Single-residue edits to a nanobody directed at Ferrovum 6-phosphogluconolactonase

A tryptophan on a helix, with an arginine on the loop just before it, marks the site considered here on 6-phosphogluconolactonase from Ferrovum. All structures, and all gains or losses in binding, are computed rather than measured.

Target sequence: MQTFLWKDHGRVYLYPDSESLALGATEHLVQILRRGLAQAPRFHWVLAGGKTPAACYRQMAREVLDWQRLDLSLGDERCLPVDHPERNDTLIRNTLLQAEGPRSARFEPMRAEWGAEVGSAHHAQVLETLGGIDLVLLGMGEDGHTASLFPGHASLLSQAPVVPEYSAPKPPPERISLGLTLLQQARRRVFLVTGGSKRAILQALDQGQRFPVGQVGAGDWFVDQDAWFETQ

Starting nanobody: QVQLQESGGGSVQAGGSLRLSCVASGSTSSIEVYDWYRQAPGKQRELVAGIASTGLTGYGDFVKGRFTISRDNAKNTVYLQMDSLKPEDTAVYYCAATDRRRRLGTPDYWGHGTQVTVSS

Predicted starting complex, target first:
């Protein structure tokens, strides 16, 4: 593992492969959670879907933490029926929440089965009952999107805390996402980025091109060598 | 700790109407959302409608304006008005409730269901 500052994007933690990245990211996330809980009675953690976050959740599920003091929510959701295997909340239930400790946390999924418009409105109301975002875990798409905020889409112009998306480039087209402004307000952002298909976007970010994943603000970048555009 | 009892099911001809009721009892003050789900034989359970404690409502795509969810807080009762019924609406209808204090974000309490049968 190598670490360095990356211009205005934050700190990079570079790993040889996705397996070692998942182990290192797990350790880092656990430390953030423990430090946050030492300073406040509750901690609001926004979770992501995807294979790399899933690997972290399986490992973290075994960690001894004050899980009952965690408020868990999602950065985005697919507008699919409840329990659909492609929903992000399904992934969380099948990984993190398989263990007894994490099941004591407050988990607030998005009501994406109500559709993007109504589901977004409802989740904004739910967020009012939670503290501000202490930690958001994010991925990055091959187009530079994060959560379900896509380049060139009208949702990037909204200041609403939760936004509907109707035209995601990969199925399903209908999504609910945390808005750009809310993600910018998170106290900590952690990005998990793996695989060679992400290399071009990371290089474009380095060259100053603008993408939603850059627009949310600086954070801690966990990157494997396949994704990183410079050979180390 | 919360009990849900459905009523109002029965048999109707296509094009007819039914009104389902769900009476909630017990420790209901922390219920965030009431939902109606349905399940036809051999099919997965699917969302029909939901209503949040704030009054916000959501509907499954197949509803297409034919059903209306409402609640009477004084009676702890949730209603599903079903109009323009089709044979495809034949199913067992379940009332469900999600408690703000629970952890998994799926309904925490389920009623026993009420049968709706729509004949052509």
């Amino acid at each position: 593992m190598q670490t360095f500052l990356w211009k205005d994007h934050g700190r990079v933690y570079l790993y040889p492969d996705s397996e070692s990245l998942a182990l290192g990211a797990t350790e880092h996330l656990v430390q953030i959670l423990r430090r946050g809980l030492a300073q406040a009675p509750r901690f609001h953690w926004v979770l992501a879907g995807g294979k790399t976050p899933a690997a972290c959740y399986r490992q973290m599920a075994r960690e001894v933490l004050d899980w009952q003091r965690l408020d868990l929510s999602l950065g985005d959701e697919r507008c699919l029926p409840v329990d659909h295997p492609e929903r992000n909340d399904t992934l969380i239930r099948n990984t993190l929440l398989q263990a007894e400790g994490p099941r004591s946390a407050r988990f607030e999924p998005m009501r994406a089965e109500w559709g993007a418009e109504v589901g977004s409105a409802h989740h904004a109301q739910v967020l009012e009952t939670l503290g501000g975002i202490d930690l958001v875990l994010l991925g990055m798409g091959e187009d530079g999107h994060t959560a379900s905020l896509f380049p060139g889409h009208a949702s990037l112009l909204s200041q609403a805390p939760v936004v509907p998306e109707y035209s995601a480039p990969k199925p399903p087209p209908e999504r609910i996402s945390l808005g750009l402004t809310l993600l910018q307000q998170a106290r900590r952002r952690v990005f998990l980025v793996t695989g060679g298909s992400k290399r071009a976007i990371l290089q474009a970010l380095d060259q100053g091109q603008r993408f939603p994943v850059g627009q949310v603000g600086a954070g801690d970048w966990f990157v494997d060598q396949d994704a990183w555009f410079e050979t180390q | 700790q919360v009990q849900l009892q459905e009523s109002g099911g029965g048999s109707v001809q296509a094009g007819g109407s039914l009104r389902l009721s769900c009476v909630a009892s017990g420790s209901t003050s922390s219920i965030e959302v009431y939902d109606w789900y349905r399940q036809a034989p051999g099919k997965q359970r699917e969302l029909v409608a939901g209503i949040a404690s704030t009054g916000l409502t959501g509907y499954g795509d197949f509803v297409k304006g034919r059903f209306t969810i409402s609640r009477d807080n004084a009676k702890n009762t949730v209603y599903l008005q079903m109009d323009s019924l089709k044979p495809e609406d034949t199913a067992v209808y379940y009332c469900a409730a999600t408690d703000r204090r629970r952890r998994l974000g799926t309904p925490d309490y389920w009623g026993h269901g009420t049968q709706v049968t729509v004949s052509s």

Numbering is sequential along each chain, not by an antibody scheme. In the starting model, the binder's CDR1 meets target R111 and W114, its CDR2 lies along target A121, H122 and Q125, and its CDR3 reaches target R93 and L97. Each variant makes one edit to the current lead, the best binder so far.

1. G105E replaces a CDR3 glycine that grazes target R93, F107 and P109. With it in place, predicted binding falls sharply, and the edit is dropped. The variant cannot be placed reliably on the target, so repulsion from nearby target D83 and D89 is only a possible cause.

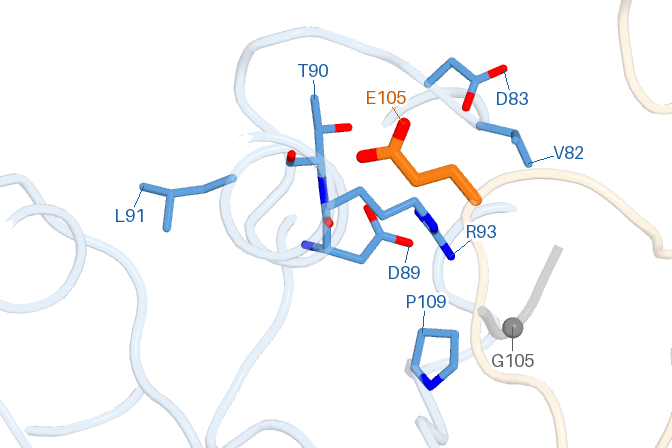
G105E laid onto the earlier pose near target D83, D89 and R93, with the old residue gray, the new one orange and target residues blue. Dashes in these pictures mark polar contacts in a single prediction; some don't hold up in repeat predictions, and the text doesn't count them.

2. T57Y enlarges a CDR2 residue in marginal contact with target V118. This variant is predicted to associate far less readily than the current lead and is set aside. No dependable binding geometry emerges, leaving no contacts to explain the loss.

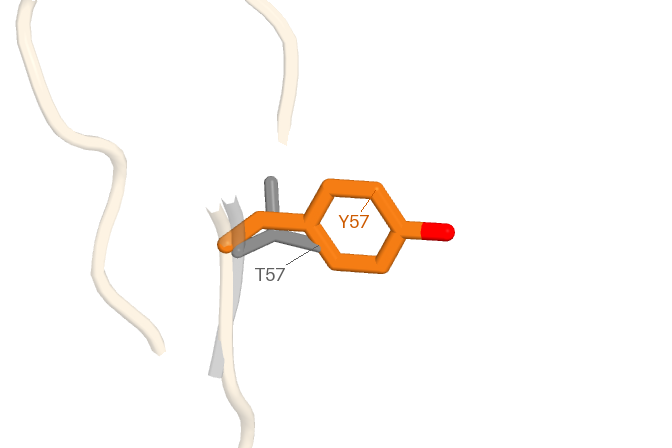
T57Y laid onto the earlier pose, with no target residue close enough to be drawn.

3. T106V removes the hydroxyl from a CDR3 threonine that skims target R93. Carrying it, the binder is expected to attach about as firmly, and the lead stands. The valine rests against target V82, while binder R103 loses contact with target S104 and a backbone hydrogen bond to target F107, and nears the like-charged target R106. These changes may cancel.

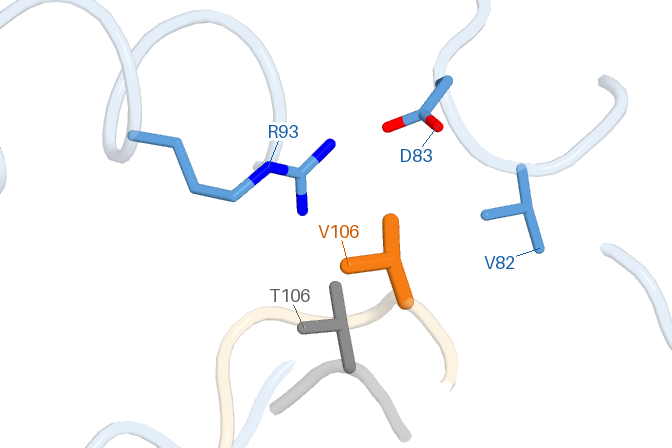
T106V beside target V82, D83 and R93.

4. V33P alters a CDR1 valine lying against target R111 and W114. With proline in place, predicted binding rises, and this variant becomes the current lead. Proline touches the same residues, so contacts alone do not explain the gain. Its ring may hold the loop in a suitable shape while preserving the packing.

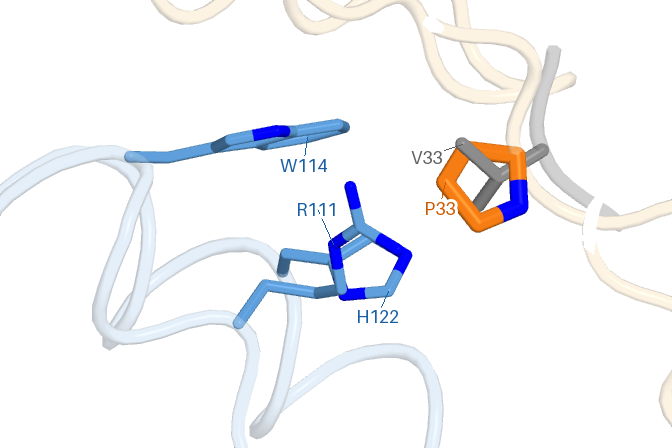
V33P beside target R111, W114 and H122.

5. G105S adds a small polar side chain where glycine brushes target R93 and P109. The variant is predicted to associate less readily and is not kept. Serine forms a hydrogen bond to target D83, but the backbone of binder L104 loses its bond to target R93, apparently an unfavorable exchange.

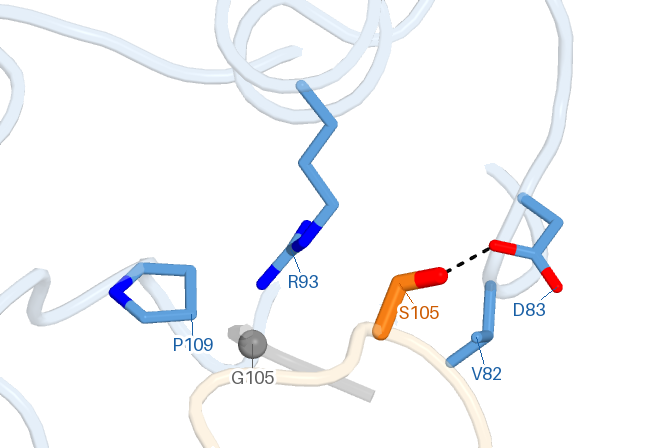
G105S among target V82, D83, R93 and P109.

6. G58A adds a methyl group to a CDR2 glycine that scarcely reaches target W114 and V118. Carrying it, the binder is expected to attach much more firmly, and the edit joins V33P in the lead. Alanine nestles against both target residues, probably filling a small hydrophobic gap.

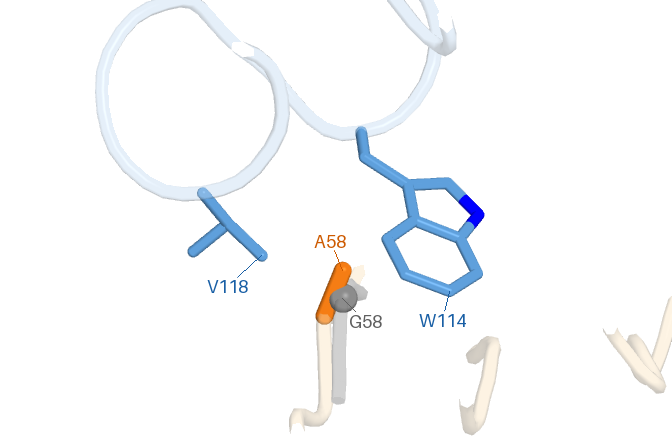
G58A beside target W114 and V118.

7. G105Q puts a neutral amide at the glycine, now in faint contact with target V82, D89, R93, P109 and R111. Predicted binding stays about level, and glycine is retained. Glutamine finds no lasting partner, while binder L104 gains contact with target R103 and binder T106 leaves target V82. Size alone seems not to explain the earlier losses here, although the lead has since changed.

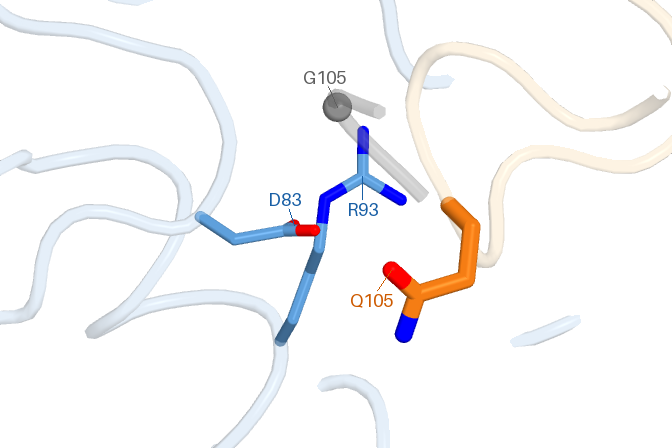
G105Q near target D83 and R93, with the earlier binder laid onto the new pose.

8. T98D introduces a negative charge at a CDR3 threonine resting against target R111. The variant is predicted to associate more readily and becomes the current lead. Aspartate forms a salt bridge with that arginine, the likely source of the gain. Among other shifts, binder L104 gains contact with target L97, binder R103 nears the like-charged target R111, and binder E32 loses a hydrogen bond to target H122.

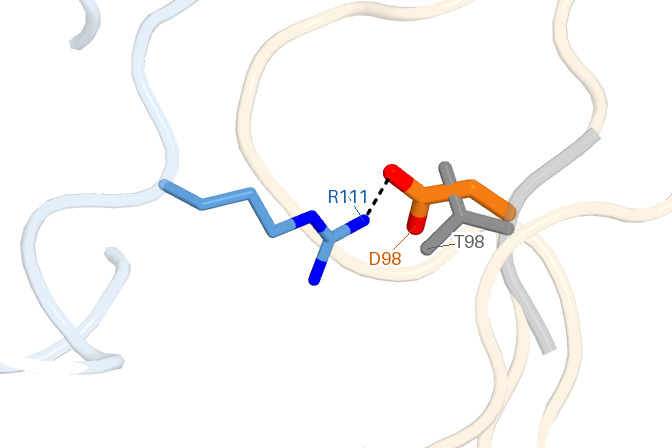
T98D beside target R111.

9. P33G removes the ring that sits against target R111 and W114. Carrying glycine, the binder is expected to attach far less firmly, so proline stays. The position loses steady contact with the target, and binder L104 parts from target R93 and L97. Lost packing and a more flexible CDR1 could both contribute.

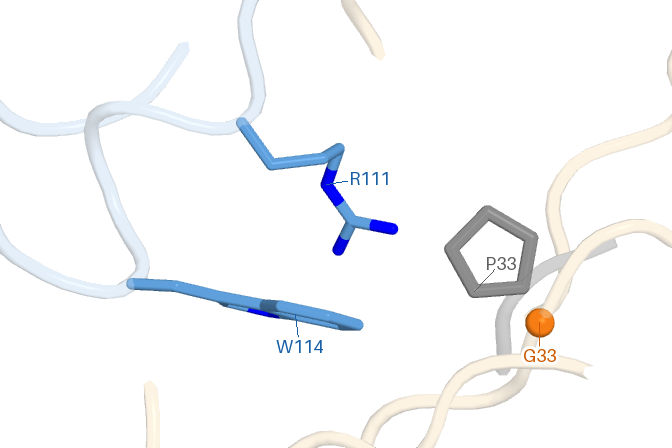
P33G beside target R111 and W114.

10. I51L moves the branch point of a CDR2 side chain at the fringe of target W114. With it in place, computed binding is essentially unchanged, and isoleucine remains. Leucine is just as peripheral, suggesting that neither side chain contributes much to the interface.

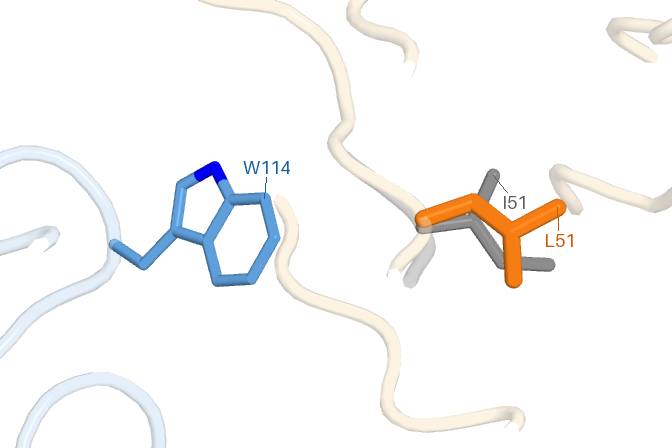
I51L near target W114.

11. D35G removes a CDR1 carboxylate that forms a salt bridge with target R111 and a hydrogen bond with W114, while lying near the like-charged target E113. The variant is predicted to associate far less readily and is discarded. Both bonds vanish, as does the packing of binder L104 against target R93 and L97. New contacts, including a hydrogen bond from binder Y37 to target E113, seem unable to compensate.

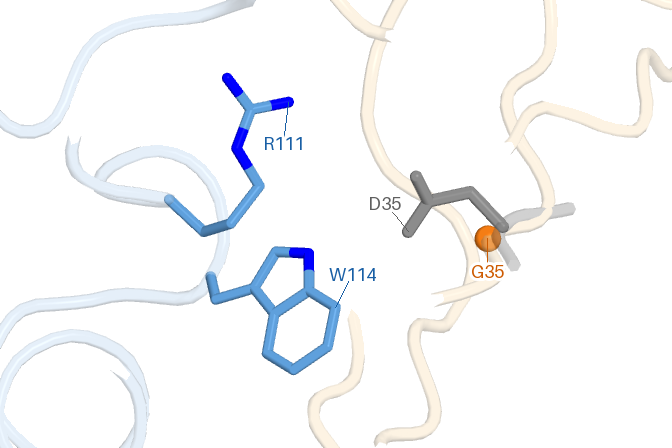
D35G beside target R111 and W114.

12. T106H replaces a threonine that now forms a hydrogen bond with target D83. Carrying histidine, the binder is expected to attach with similar firmness, and the lead is unchanged. Histidine keeps the bond and leans against target D83 and R93. Extra packing here appears to be worth little, as with valine.

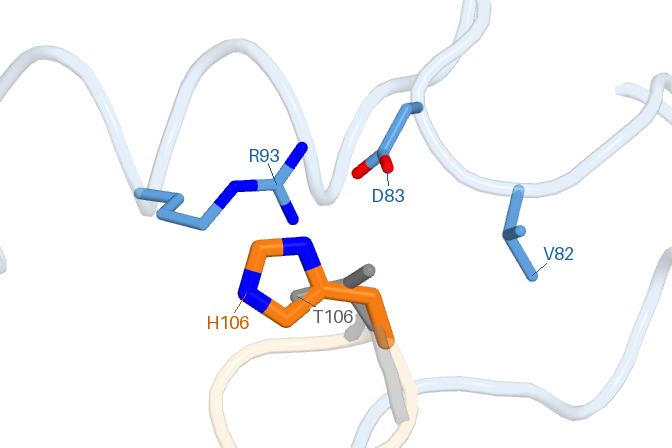
T106H beside target V82, D83 and R93.

13. G50A adds a methyl group to a CDR2 glycine in slight contact with target W114. With it in place, predicted binding falls steeply, so glycine is kept. Alanine presses against the tryptophan, which loses its hydrogen bond to binder D35, and binder T106 loses its bond to target D83. The methyl group may crowd the indole ring out of position.

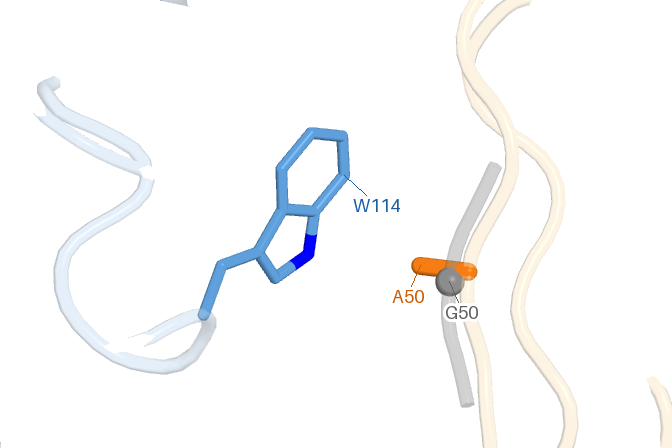
G50A beside target W114.

14. A58L enlarges the alanine seated against target W114 and V118. The variant is predicted to associate far less readily, and alanine stays. The complex cannot be modelled with confidence, but a gap that suits a methyl group is plausibly too small for leucine.

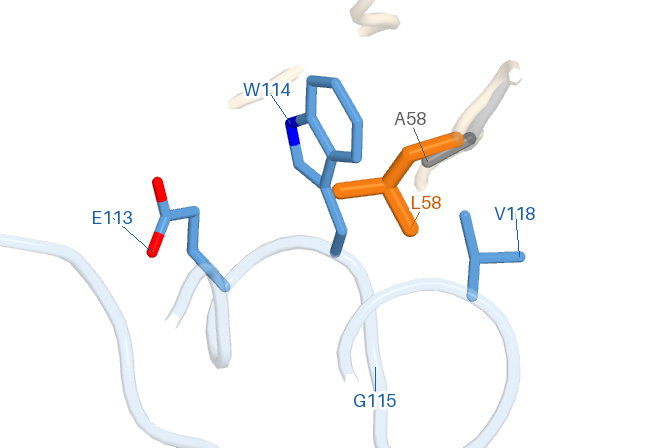
A58L laid onto the earlier pose near target E113, W114, G115 and V118.

15. L56S puts a small polar residue in place of a CDR2 leucine covering target A121 and H122. Carrying it, the binder is expected to attach less firmly, and leucine is retained. Serine only grazes target Q125, and binder T106 loses its bond to target D83. The lost nonpolar contact along the helix is the likely cost.

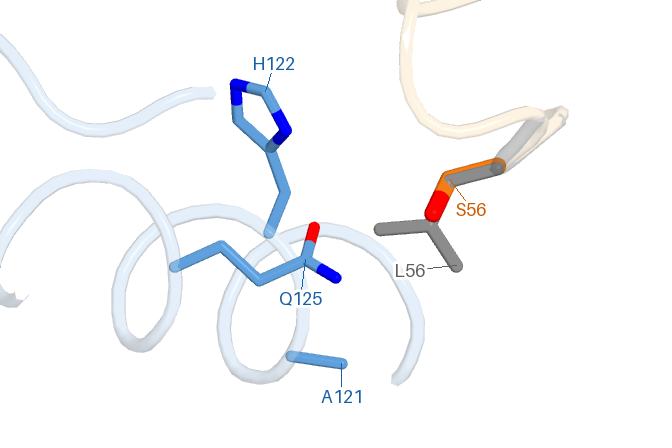
L56S near target A121, H122 and Q125.

The best design overall carries V33P, G58A and T98D. It is predicted to bind far better than the starting nanobody, and its interface is modelled with confidence.

Final nanobody: QVQLQESGGGSVQAGGSLRLSCVASGSTSSIEPYDWYRQAPGKQRELVAGIASTGLTAYGDFVKGRFTISRDNAKNTVYLQMDSLKPEDTAVYYCAADDRRRRLGTPDYWGHGTQVTVSS

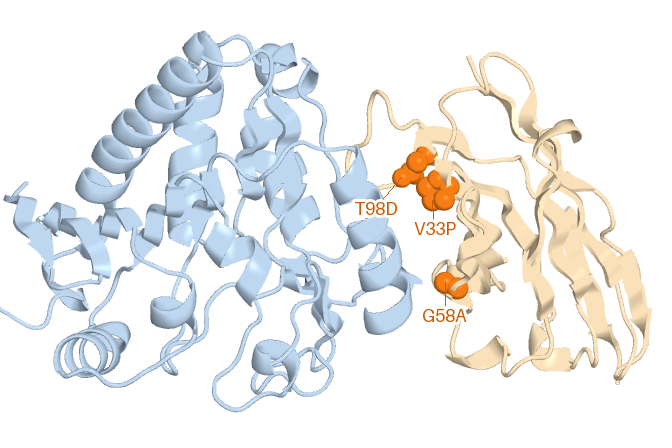
The final complex, with the target pale blue, the binder pale orange and the side chains changed by V33P, G58A and T98D as orange spheres.

The predictions favor a binder fitted around target R111 and W114. The arginine is best matched by acidic side chains at binder positions 35 and 98, with D35 also forming a hydrogen bond to the tryptophan. The tryptophan calls for closely sized binder neighbors: proline at 33, glycine at 50 and alanine at 58. A nonpolar residue such as leucine at 56 covers target A121 and H122, and binder L104 is best left against target R93 and L97. The substitutions tried at binder positions 51 and 106 make little difference. The predictions disfavor glycine at 33 or 35, even a methyl group at 50, serine at 56, bulk such as tyrosine at 57 or leucine at 58, and glutamate or serine at 105.